Fitting a helical minibinder to a mycobacterial PknH-like domain

The site on this PknH-like extracellular domain-containing protein, from an unclassified Mycobacterium, poses a mixed chemical problem. Its strands and an adjoining helix offer nonpolar side chains, interspersed with arginines, a lysine and other polar groups. A 66-residue minibinder has to cover the greasy parts without stranding the polar ones. All structures and binding effects described here are computed, and none is measured.

Target sequence: MATINSIEGTTDIGPPPGDNGKDDYAYSGVSTDRPECSEVHTPALDSELDNSGWIGVRTQSLQDRDGARHRNHSAAIYFATAKATNDFAAKQAQAWPKCSGATLHLTERGHPSSIWTAGTVTNHDGMLSITNTQEGGGGWQCQRALAARNNIVIDVRSCGENRTDQAITIATKMAERVTTR

Starting binder: SEEEIRERLRELFERIDENPDDDEAWEEFEEIVRSTPLETLERIADKAEDEDFRDFIIQMILLSLL

Computed backbone of the complex, before any changes:
Amino acid sequence: MATINSIEGTTDIGPPPGDNGKDDYAYSGVSTDRPECSEVHTPALDSELDNSGWIGVRTQSLQDRDGARHRNHSAAIYFATAKATNDFAAKQAQAWPKCSGATLHLTERGHPSSIWTAGTVTNHDGMLSITNTQEGGGGWQCQRALAARNNIVIDVRSCGENRTDQAITIATKMAERVTTR
Amino acid sequence: SEEEIRERLRELFERIDENPDDDEAWEEFEEIVRSTPLETLERIADKAEDEDFRDFIIQMILLSLL
């Protein structure tokens, strides 16, 4: 909690009002008009996890009070084997770059449709990242960061204005917990 | 030891299964998960014959990483 506030440069990020922000299921109900690019926006998406060898997931949603400036989604996903974990990460590393520069029309259950421009992919020391920009969003961006460590995938989305390395930083700290514990 | 940890986690799992509002059992389970090397917890989960116990350990491992 305090660590995420420091990374985001604020003091008021916490769970959504009336909710602890933690769930034990994958995200669902998300698609794009380019099916090969559906996963670049949403962490721990059920359609991408299908047949991957995953066996468990925990998610945490954090935001400022109304979610207007900061929205963070973190996922930890447990796989049956380290091979399945690495295969999943490798699949994402091959898929995400094919979407760079594309305009994606996102359909999300329970939310208005939105339009995003997919950014440039980086992959440093197994930390895969992309930052996507919402068209008409006044500078709103969502950064994804994904890494495989042991039997666990760390998958983070950090949304706000002017993303730089917020998701990467959060995911790096989570991945360090996996490898140093 | 690993066996001692497994035995205690099993006892706590059974308490939580019987009464999900047993806050003391939840707190101790969570503390054991936080204080036990991840590799040890993975071995306990892998060797568990009870699928519900295994799945519960996995869920608690994941929660501890968030």

The binder meets the target mostly through its fourth helix and terminal residue, with help from the second and third helices. Every substitution is in the binder, and each trial is built on and compared with the best design so far, the incumbent.

Trial 1 combines p.Leu63Ser and p.Ser64Gly in the fourth helix. Leu63 lies against target Lys22 and Arg58, while Ser64 hydrogen-bonds to target Arg181. The pair is predicted to be tolerated, with no real change, and the incumbent stays. Ser63 hydrogen-bonds to Arg58, whereas Gly64 only grazes the target. Neither original side chain seems essential, although a gain could be masking a loss.

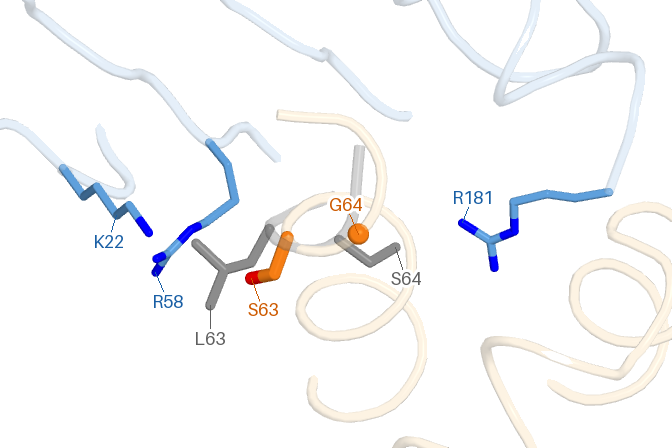
Substitutions p.Leu63Ser and p.Ser64Gly near target Lys22, Arg58 and Arg181, with old side chains gray, new ones orange and target residues blue. The close-ups each come from a single predicted structure, whose polar contacts are dashed; the text counts only contacts that most of the models share.

Trial 2 makes p.Gln59Leu and p.Leu62Ala. Gln59 hydrogen-bonds to target Arg58 and the Val57 backbone, and Leu62 rests across the target strands at Gly56 to Arg58 and Ala76 to Tyr78. This is predicted to weaken binding severely, and no reliable bound arrangement emerges. Leucine cannot make glutamine's side-chain hydrogen bonds and alanine covers little surface, so either could be responsible.

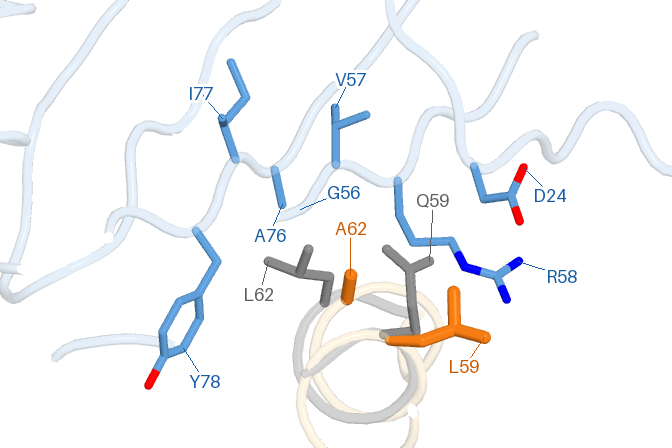
Substitutions p.Gln59Leu and p.Leu62Ala, overlaid on the earlier pose, near target Val57, Arg58 and Tyr78.

Trial 3 pairs p.Leu62Ala, at that same strand contact, with p.Arg34Glu in the second helix, where Arg34 merely brushes target Arg181. The result is predicted to be highly damaging. The binder shifts, Ala62 scarcely reaches target Ala76, Glu34 finds no lasting partner, and the terminal Leu66 loses its backbone hydrogen bond to target Arg177. Since Gln59 is intact this time, suspicion falls on the missing leucine bulk.

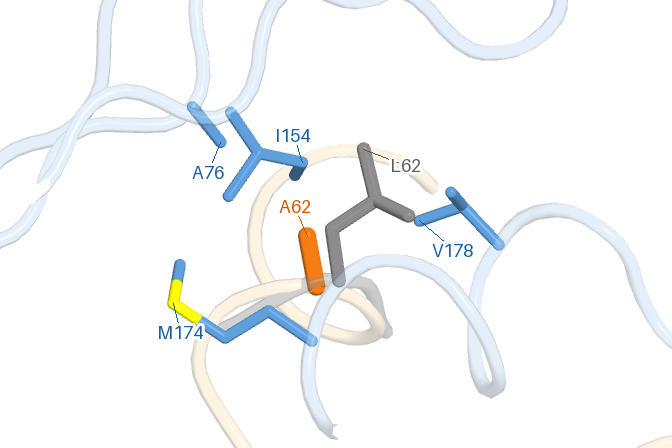
Substitution p.Leu62Ala, with the old binder overlaid on the new pose, near target Ala76, Ile154, Met174 and Val178.

Trial 4 introduces p.Ile58Leu and p.Ser64Pro. Binder Ile58 touches target Ile55 and Tyr78, and Ser64 has its hydrogen bond to target Arg181. A large loss of binding is predicted, with no dependable pose. Proline is the likelier cause, because it lacks the amide hydrogen a helix needs and could distort the turn carrying the neighboring contacts.

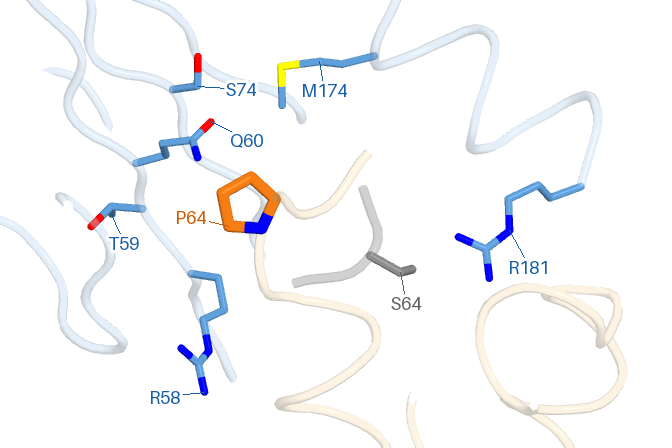
Substitution p.Ser64Pro, overlaid on the earlier pose, with target Arg58, Met174 and Arg181.

Trial 5 tests p.Ile58His and p.Leu63Asn, replacing the residue on target Ile55 and Tyr78 and the one on target Lys22 and Arg58. Predicted binding is essentially unchanged, so the starting design remains the incumbent. His58 still leans on Tyr78, Asn63 hydrogen-bonds to Arg58, and binder Glu42 gains a hydrogen bond to Tyr78. Again, a polar residue appears able to stand in for Leu63.

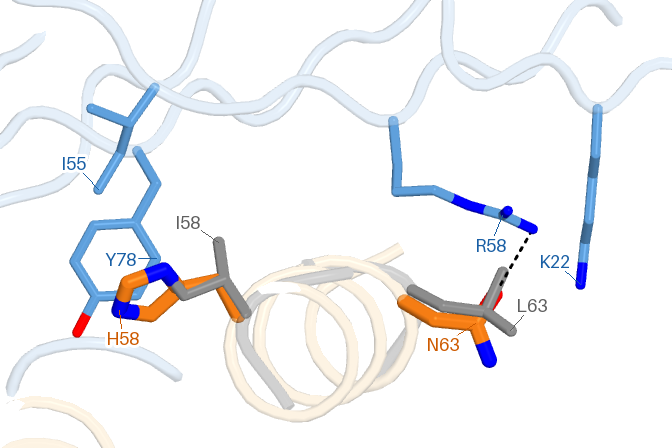
Substitutions p.Ile58His and p.Leu63Asn with target Lys22, Ile55, Arg58 and Tyr78.

Trial 6 makes p.Arg54Met and p.Leu65Asp. Arg54 has no persistent target contact, while Leu65 nestles against target Ile152, Arg177 and Val178 and hydrogen-bonds to Arg177 through its backbone. The combination is predicted to be severely damaging and yields no credible pose. Burying a carboxylate on a largely nonpolar patch probably costs more than the nearby arginine can repay.

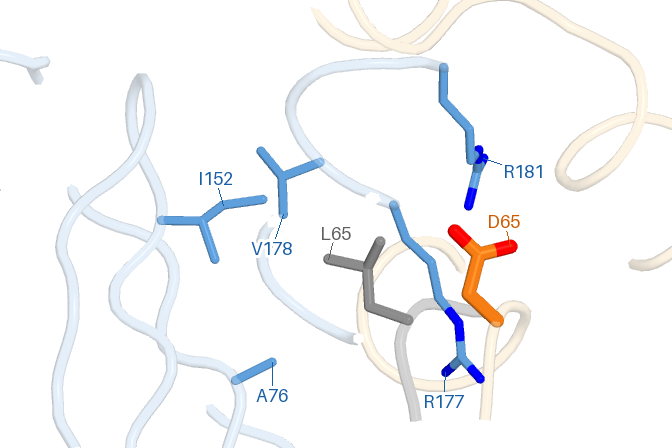
Substitution p.Leu65Asp, overlaid on the earlier pose, near target Ile152, Arg177 and Val178.

Trial 7 combines p.Ile61Phe and p.Leu65Val. Ile61 only skims target Tyr78 and Ile152, and Leu65, a helical turn along, occupies the patch by Ile152, Arg177 and Val178. Together they are predicted to strengthen binding greatly, and both enter the incumbent. Phe61 now packs against Tyr78, Val65 keeps Arg177, Val178 and the backbone hydrogen bond, and binder Leu62 reaches Ile152. A larger ring beside a smaller nonpolar residue may fit this surface more closely, but their contributions cannot be separated.

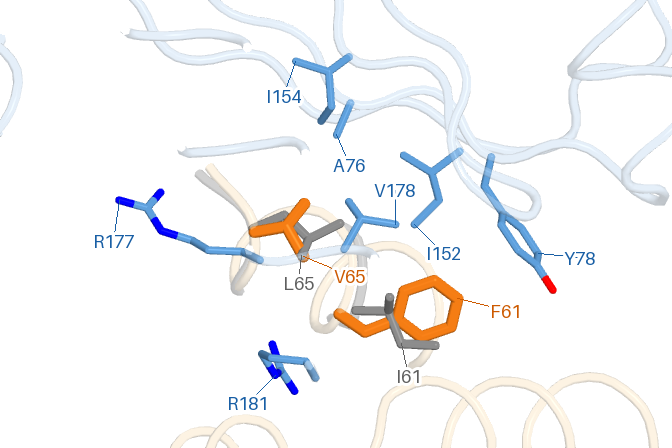
Substitutions p.Ile61Phe and p.Leu65Val with target Tyr78, Ile152, Arg177 and Val178.

Trial 8 tries p.Phe61Tyr and p.Leu62His. Phe61 sits on target Tyr78, and Leu62 spans the strands from target Gly56 to Ile152. These are predicted to weaken binding sharply, leaving no convincing complex. Both add polar atoms to the nonpolar center of the interface, where they would plausibly lose water without finding partners.

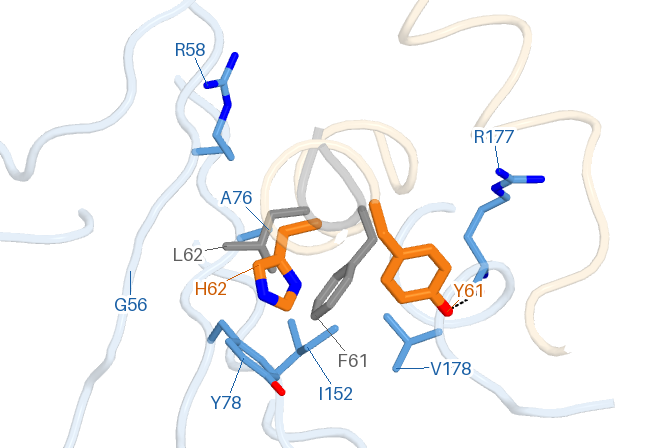
Substitutions p.Phe61Tyr and p.Leu62His near target Arg58, Ala76, Tyr78 and Ile152.

Trial 9 brings together p.Arg34Glu and p.Leu63Glu. Arg34 lies at the fringe of target Arg181, and Leu63 rests on target Lys22 and Arg58. The pair is predicted to be advantageous and becomes part of the incumbent. Glu63 keeps the packing against Lys22 and forms salt bridges with both basic residues, while Glu34 remains peripheral. Charge pairing likely explains the gain, as the variants with neutral serine or asparagine at 63 only break even. Carrying Glu34 without harm also points back to Ala62 as the problem in trial 3.

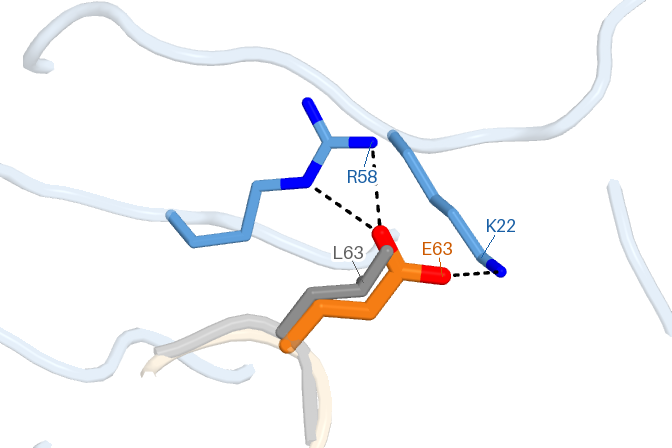
Substitution p.Leu63Glu with target Lys22 and Arg58.

Trial 10 makes p.Leu38Phe, in the third helix, and p.Val65Ser. Leu38 touches target Val178 and Arg181, and Val65 touches target Arg177 and Val178. This is predicted to be very damaging, and the binder finds no trustworthy placement. The ring may crowd the target helix, or serine may be too small and polar to cover it.

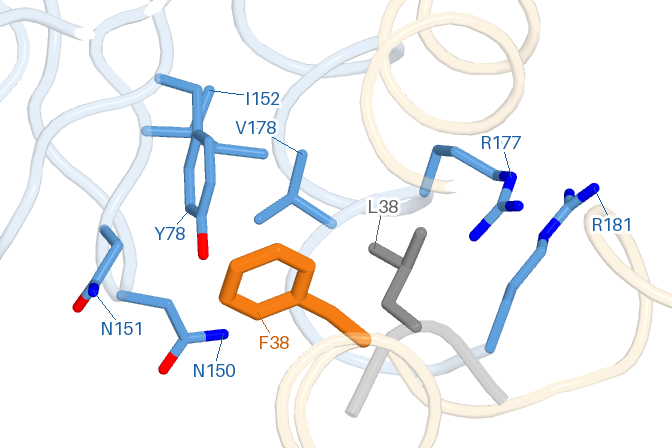
Substitution p.Leu38Phe near target Asn150, Ile152, Val178 and Arg181.

Trial 11 uses p.Leu38Gly and p.Ser64Val, replacing Leu38 on target Val178 and Arg181, and Ser64 with its hydrogen bond to Arg181. Binding is predicted to weaken, though less drastically, and the variant is dropped. Both new residues make only glancing contact. Since trial 1 gives up the Ser64 bond without a net penalty, the lost leucine is the stronger suspect, though valine at 64 may also suit the helix poorly.

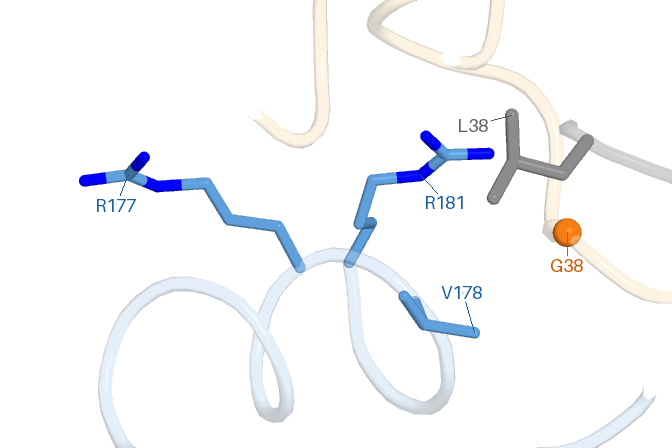
Substitution p.Leu38Gly with target Arg177, Val178 and Arg181.

Trial 12 combines p.Glu42Asn and p.Glu63Asp. Glu42, in the third helix, leans on target Tyr78, and Glu63 pairs with target Lys22 and Arg58. This is predicted to strengthen binding, and the incumbent takes both. Asn42 stays against Tyr78 and hydrogen-bonds to it and to target Asn151, while Asp63 retains both salt bridges. Nearby, binder Leu38 trades target Val178 for Asn150, and Phe61 gains target Ile152 and Arg181. The amide's ability to both donate and accept hydrogen bonds may account for the improvement, though the shorter acid could contribute.

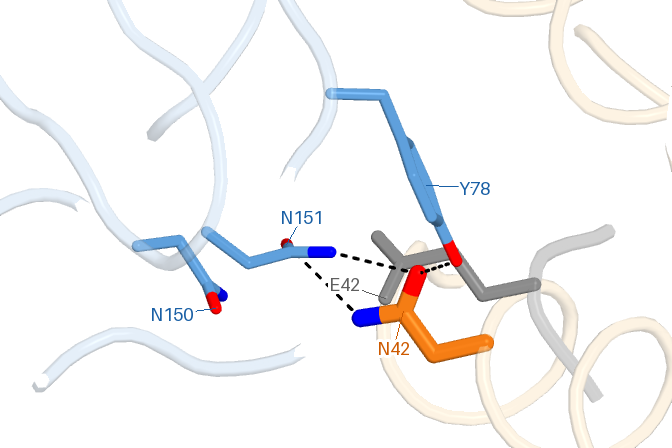
Substitution p.Glu42Asn with target Tyr78, Asn150 and Asn151.

Trial 13 introduces p.Asn42Arg and p.Leu62Pro. Asn42 bonds to target Tyr78 and Asn151, and Leu62 covers target Val57, Arg58, Ala76, Tyr78 and Ile152. The predicted damage is severe, with no reliable pose. Proline probably disrupts the helix while removing its central contact, and arginine may be too long for the asparagine's niche.

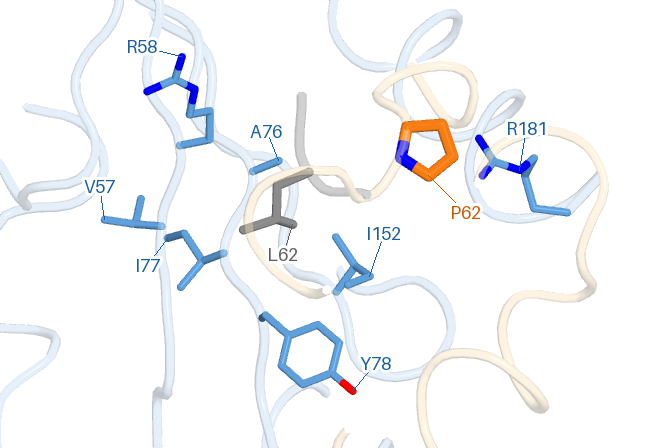
Substitution p.Leu62Pro, overlaid on the earlier pose, near target Val57, Ala76, Tyr78 and Ile152.

Trial 14 makes p.Leu41Ile and p.Leu66Pro. Leu41 hardly meets target Arg181, whereas the terminal Leu66 lies on target Arg58, Thr59, Ser74 and Ala75 and bonds through its backbone to Arg177. The pair is predicted to weaken binding substantially. Ile41 has no consistent contact. Pro66 keeps the backbone bond but moves onto target Ala76 and Met174, and binder Leu62 loses Arg58 and Ile152. Proline seems unable to reach the strand surface that leucine covers.

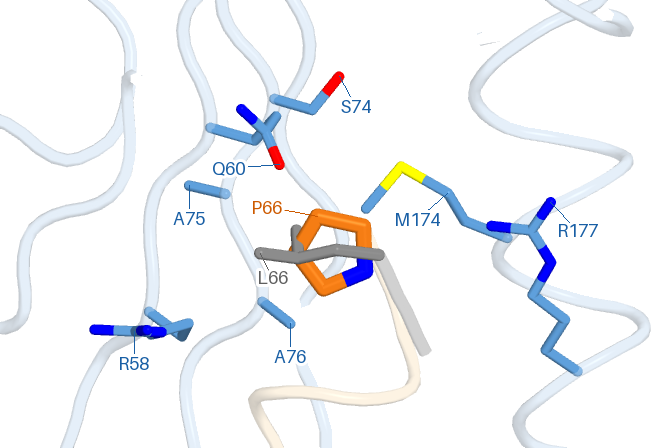
Substitution p.Leu66Pro with target Arg58, Ser74, Ala76, Met174 and Arg177.

Trial 15 pairs p.Glu34Arg, at the edge of target Arg181, with p.Leu66Met, where leucine lies on target Arg58, Thr59, Ser74 and Ala75. Both are predicted to be tolerated, without a net gain, and the incumbent stands. Arg34 stays marginal. Met66 preserves the leucine's contacts and extends to target Gln60, Ala76 and Met174, but binder Val65 loses those last two. The methionine may simply take over its neighbor's surface. The reversal at 34 also supports Glu63 as the source of trial 9's gain.

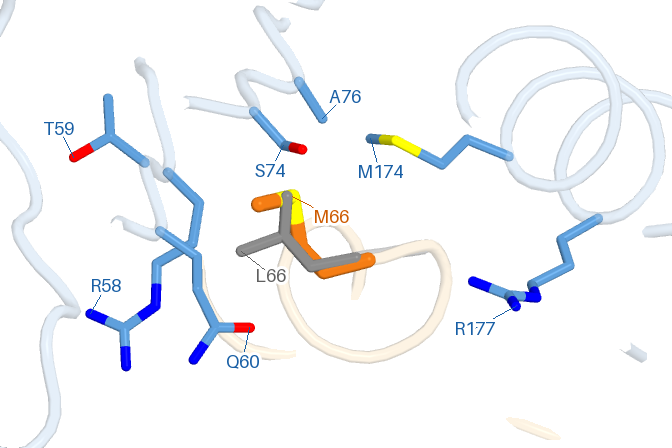
Substitution p.Leu66Met with target Arg58, Thr59, Gln60, Ser74, Ala76 and Met174.

Trial 16 tests p.Ile58Lys and p.Gln59Glu. Binder Ile58 touches target Tyr78, and Gln59 hydrogen-bonds to the backbone of target Val57. This is predicted to be strongly damaging. Lys58 still lies on Tyr78, and Glu59 forms a salt bridge with target Arg58, but it loses the backbone bond and approaches target Asp24. That loss and the like-charge repulsion probably outweigh the new ion pair, and a lysine on this basic face may add to the cost.

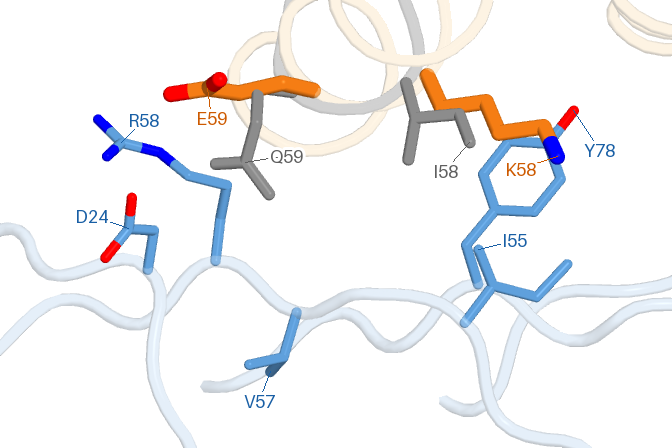
Substitutions p.Ile58Lys and p.Gln59Glu with target Asp24, Val57, Arg58 and Tyr78.

The best design overall comes from trial 12 and carries p.Arg34Glu, p.Glu42Asn, p.Ile61Phe, p.Leu63Asp and p.Leu65Val. It is predicted to bind far more strongly than the starting design, with a confidently modelled interface.

Final binder: SEEEIRERLRELFERIDENPDDDEAWEEFEEIVESTPLETLNRIADKAEDEDFRDFIIQMFLDSVL

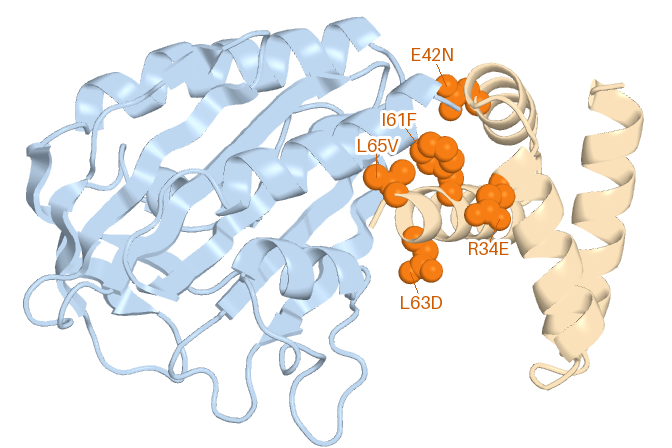
The whole final complex, with the target pale blue, the binder pale orange and side chains that differ from the start as orange spheres.

The predictions favor a nonpolar center on the binder's fourth helix: leucine at 62 across the target strands, phenylalanine at 61 by target Ile152 and Arg181, and valine at 65 against the target helix. Leucine or methionine suits 66, with the backbone at 65 and 66 bonding to target Arg177, and leucine at 38 supports the contact with target Arg181.

Around that center, they favor an acid at 63 for target Lys22 and Arg58, asparagine at 42 for target Tyr78 and Asn151, and neutral glutamine at 59 for the target Val57 backbone. Positions 34, 58 and 64 allow some variation. With the caution that every substitution is tested in a pair, the predictions argue against shrinking Leu62 or Leu38, polar groups at 61, 62 or 65, proline at 62, 64 or 66, and an acid at 59, beside target Asp24.